Client: The target is a DUF1798 family protein from Bacillaceae, with this sequence: MSKTEALALTEQMLKLLDEINDLYEEVRATKKECDFTNEVEPFAKKADELTDSWQQRIEAVIQNEQGHFTGERHVGQVVENIRQLSVQAFYWSTSYSRFKGYLQSTQFLLKTMERQLKESE

The starting minibinder is: MLEILKKLYKFVLKSNDPELFKSFFQFLFDYFYKIIGGKNSVVTRLFYNFLQSLPDDPEDLKEQLDIFFKQIEQILEKLN

Consultant: All structures and outcomes here are model predictions rather than measurements.

Client: What do L46M, S53N and D56E do to the binder?

Consultant: The modelled interaction gets stronger, and this variant becomes the parent. In a binder loop, S53 only grazed the target, whereas N53 hydrogen-bonds to its S95 backbone and R98. M46 keeps leucine's packing against target F36 and Y91, and E56 makes no lasting contact. The asparagine amide is a plausible contributor, though it is not isolated.

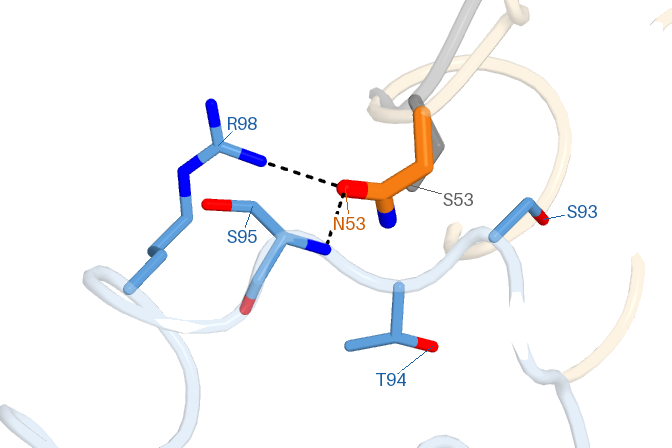
S53N near target S93, T94, S95 and R98, with the old side chain gray, the new orange and target residues blue. In every panel, a dashed line is a polar contact in that particular model; only those that persist from model to model count as bonds in the text.

Client: How about V42M, E63K and Q74K?

Consultant: They are predicted to diminish binding sharply. M42 trades target F36 for K45. Reversing the charge at 63 removes a salt bridge to target K31 and packing on W92. K74 pairs with target D35 but gives up glutamine's hydrogen bond to the F36 backbone.

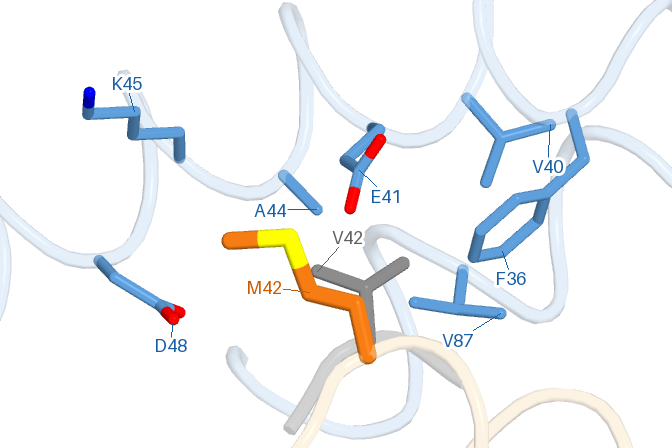
V42M beside target F36, E41, A44 and K45.

Client: And N49E with K78R?

Consultant: The predicted effect is negative. R78 preserves the salt bridge to target E41. On helix 3, E49 hydrogen-bonds to target Q88 instead of T94, which may be a poor exchange.

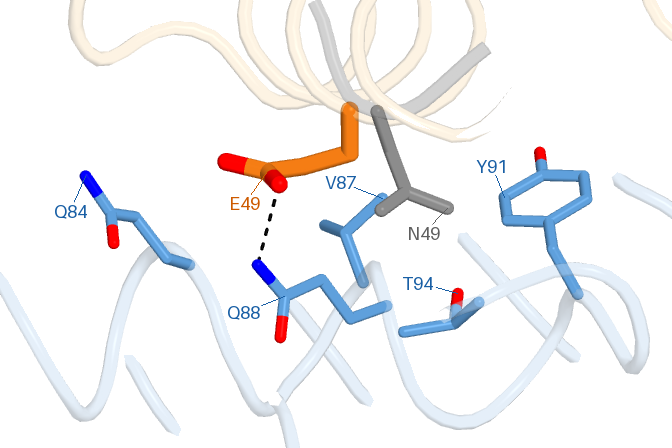
N49E near target Q84, Q88 and T94.

Client: What happens with R45K, N53Q and D60S?

Consultant: The modelled interface deteriorates. K45 retains arginine's contacts, including the salt bridge to target D48. However, the longer Q53 loses the hydrogen bond to target R98, and the neutral S60 lets go of K31 and W92. Either loss could be responsible.

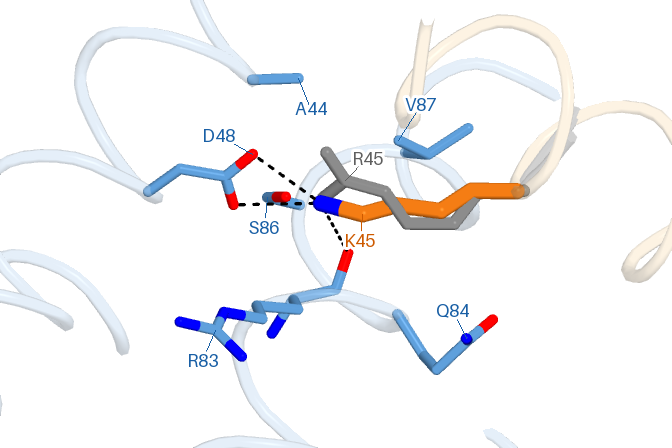
R45K beside target D48, R83 and V87.

Client: What about V42I and E63Q?

Consultant: This pair is predicted to boost binding and is carried forward. I42 still rests on target E41 and A44, though not F36, while binder M46 shifts from Y91 toward V40 and V87. Q63 keeps target W92 but loses the K31 salt bridge, so that bridge appears dispensable. The contacts don't clearly explain the gain.

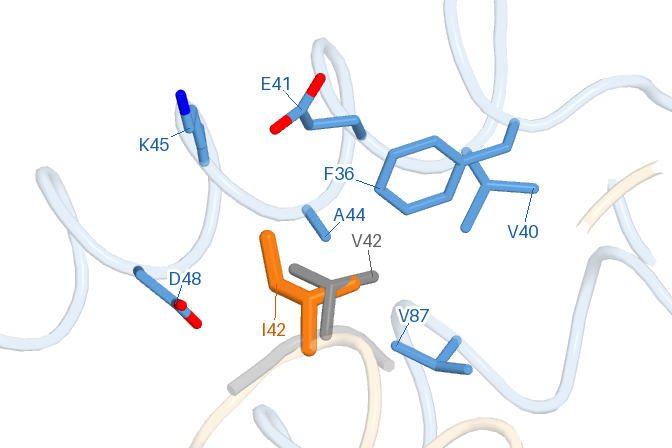
V42I among target V40, E41, A44 and V87.

Client: What do N40E, Q64M and Q74M give?

Consultant: A much weaker modelled interaction. E40 has no stable partner, and M64 packs on target W92 and S93 as glutamine did. M74 cannot reproduce glutamine's hydrogen bonds to target D35 and the F36 and T37 backbone, which I suspect is the main cost.

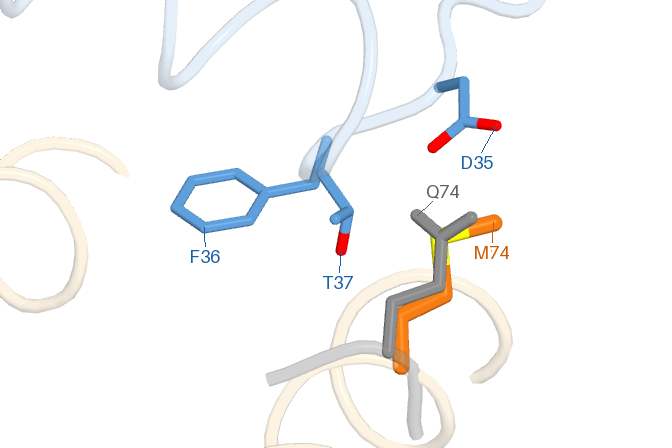
Q74M beside target D35, F36 and T37.

Client: How do P55L and Q64A fare?

Consultant: The predicted effect is strongly negative. L55 loses proline's contact with target S93, and the small A64 hardly reaches W92 or S93. Both substitutions seem to loosen the fit against this target loop.

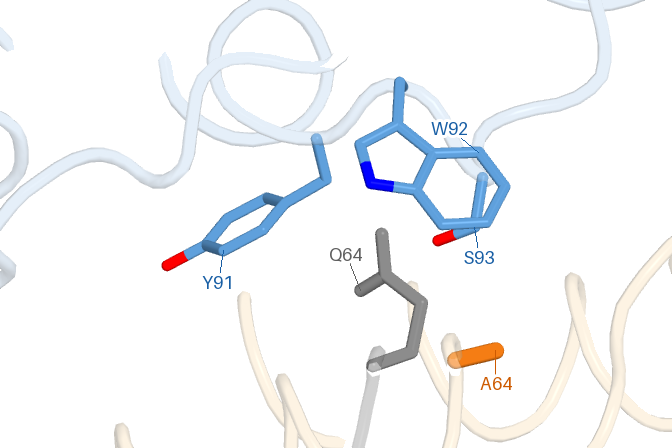
Q64A near target Y91, W92 and S93.

Client: And N49V with Q63H?

Consultant: The modelled interaction gets weaker. H63 stays on target W92 and adds a hydrogen bond to E33. V49 packs against target Q88 and Y91 but cannot hydrogen-bond to T94. Both replacements of binder N49 lose that bond, suggesting it matters, although neither comes alone.

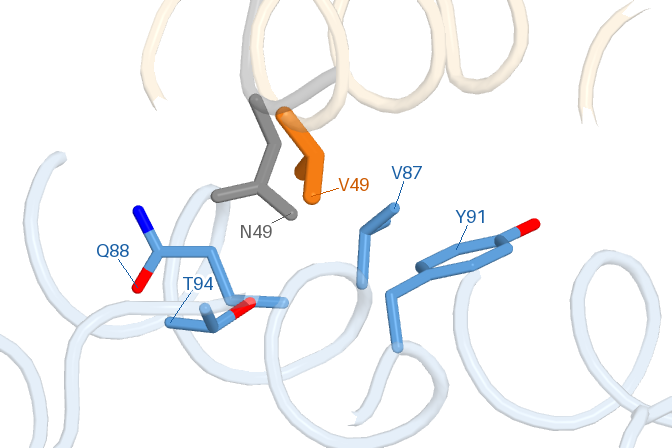
N49V near target Q88, Y91 and T94.

Client: What follows from N53L, F68L and Q71E?

Consultant: The modelled interface deteriorates severely, and no reliable pose emerges, so the new contacts are unknown. In the parent, F68 only brushes target Y91, but N53 hydrogen-bonds to the target's S95 backbone and R98, and Q71 to its C34 backbone and Y91. Leucine and charged glutamate cannot donate side-chain hydrogen bonds, which may explain the result.

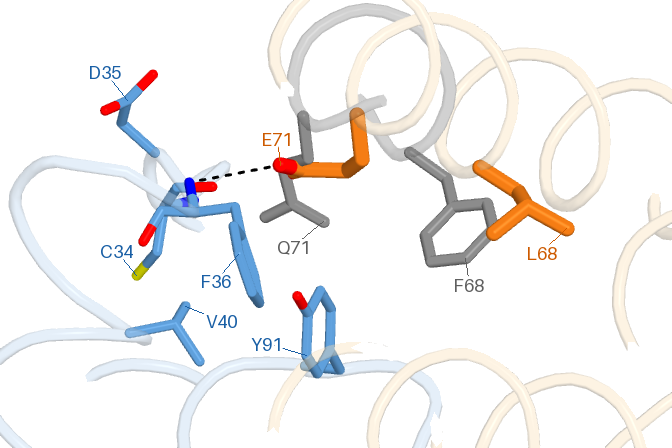
Q71E and F68L with target C34, D35, F36 and Y91.

Client: What about E19K and Y48E?

Consultant: The predicted effect is neutral, and the parent stays. Binder position 19 has no lasting target contact with either charge, and E48 merely skims target Q84 where tyrosine had no steady partner.

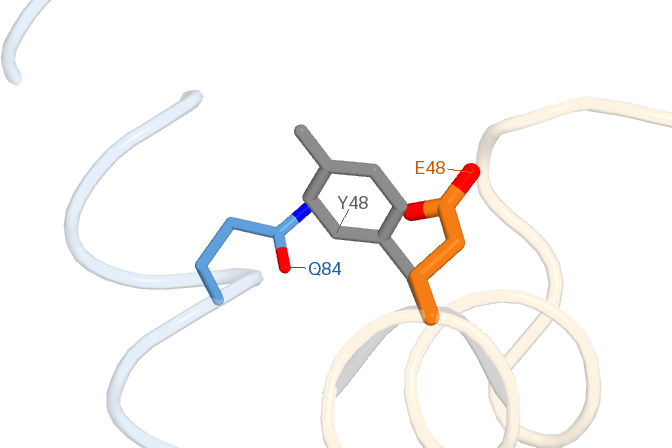
Y48E near target Q84.

Client: And G37A with Q64M?

Consultant: The modelled interface improves, making this the new parent. Binder loop position 37 stays clear of the target. M64 adds target Y91 to glutamine's contacts with W92 and S93, and its flexible, nonpolar side chain plausibly suits those aromatic rings. Q64M also belongs to the much weaker variant with N40E and Q74M, so context matters, and A37 may contribute indirectly.

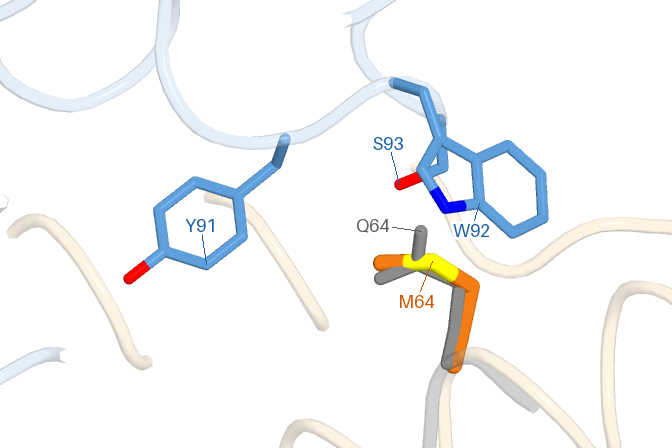
Q64M against target Y91, W92 and S93.

Client: How do Q52E, I67N and F68Y perform?

Consultant: They are predicted to diminish binding greatly. Position 52 still only grazes target R98, and N67 meets E33 as isoleucine did. Y68 now packs on target Y91, while binder F50 and M64 lose it. Tyrosine may displace them, or the polar asparagine may unsettle helix 4.

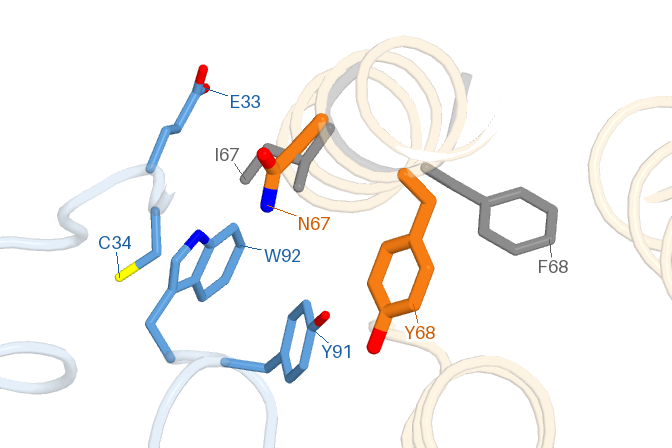
I67N and F68Y near target E33, Y91 and W92.

Client: What do V43A and F50H do?

Consultant: The modelled interaction is about as strong, so neither is kept. A43 largely withdraws from target F36, while H50 takes over phenylalanine's contact with Y91, perhaps because another flat ring suffices.

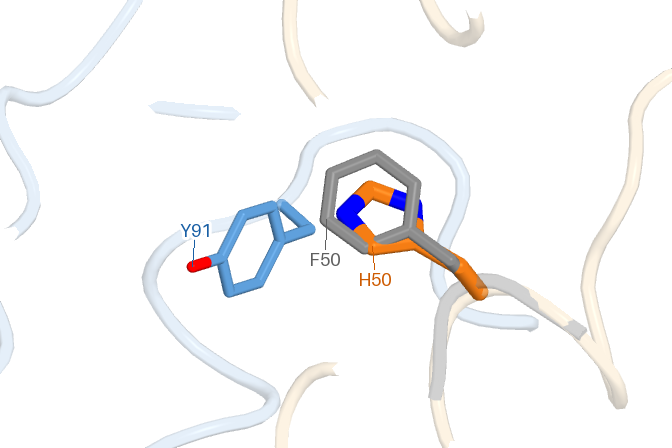
F50H beside target Y91.

Client: And P18L with K22D?

Consultant: Here the predicted effect is negative. Both lie on binder helix 2, without steady target contact before or after, so the contacts offer no explanation.

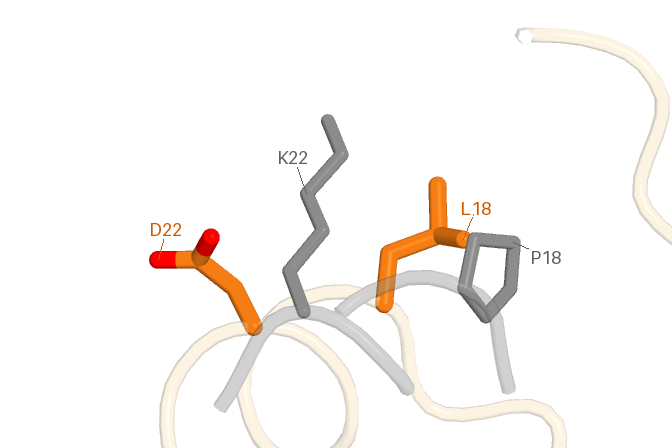
P18L and K22D, with the old binder overlaid on the new pose and no target residue close enough to draw.

Client: What about K7R and K34G?

Consultant: Predicted binding is essentially unchanged, and the parent remains. These positions, on binder helices 1 and 2, engage the target in neither form.

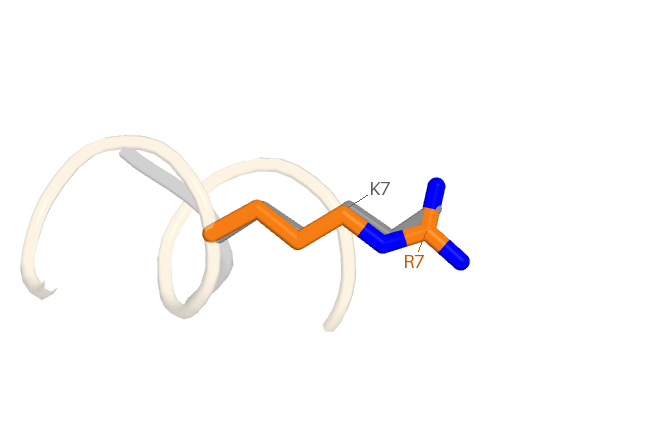
K7R, with no target residue near enough to show.

Client: And I67L with K70L?

Consultant: The modelled interface holds about level, so the parent stands. L67 keeps target E33 and reaches Y91, which binder M64 loses. L70 gives up the salt bridge to E33, which therefore seems nonessential, unless other changes compensate.

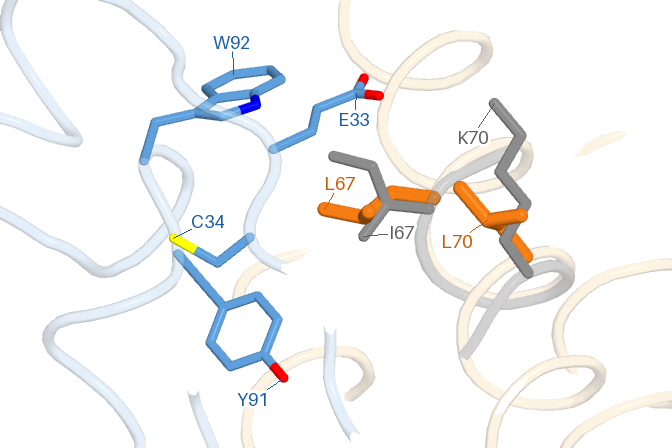
I67L and K70L near target E33, Y91 and W92.

Client: Which design is best overall?

Consultant: The one carrying G37A, V42I, L46M, S53N, D56E, E63Q and Q64M. Its modelled interaction is far stronger than at the start, and its interface is confidently predicted: MLEILKKLYKFVLKSNDPELFKSFFQFLFDYFYKIIAGKNSIVTRMFYNFLQNLPEDPEDLKQMLDIFFKQIEQILEKLN

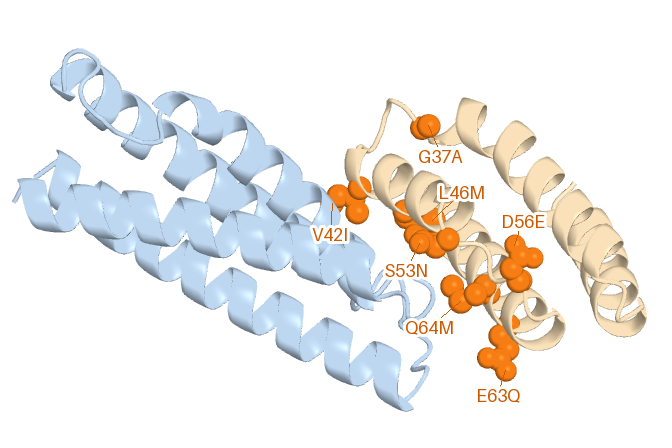
The final complex, with the target pale blue, the binder pale orange and side chains differing from the start as orange spheres.

Client: So what does this target want from a binder?

Consultant: The predictions favor nonpolar packing around its F36, Y91 and W92, supplied by helices 3 and 4 through binder I42, M46, M64 and I75, with a ring at 50. Around that, they favor amides: binder N49 for target T94, N53 for the S95 backbone and R98, Q71 for Y91 and the C34 backbone, and Q74 for D35 and the F36 backbone. Complementary charges complete the interface, with binder R45 facing target D48, D60 facing K31, and K78 facing E41.

Since substitutions come in groups, individual blame is inferred. Still, the predictions argue against replacing those amides, shrinking binder 64, placing lysine at 63, or making 67 and 68 more polar together. They also advise caution with binder P55, and with P18 and K22 even though those two lie outside the interface.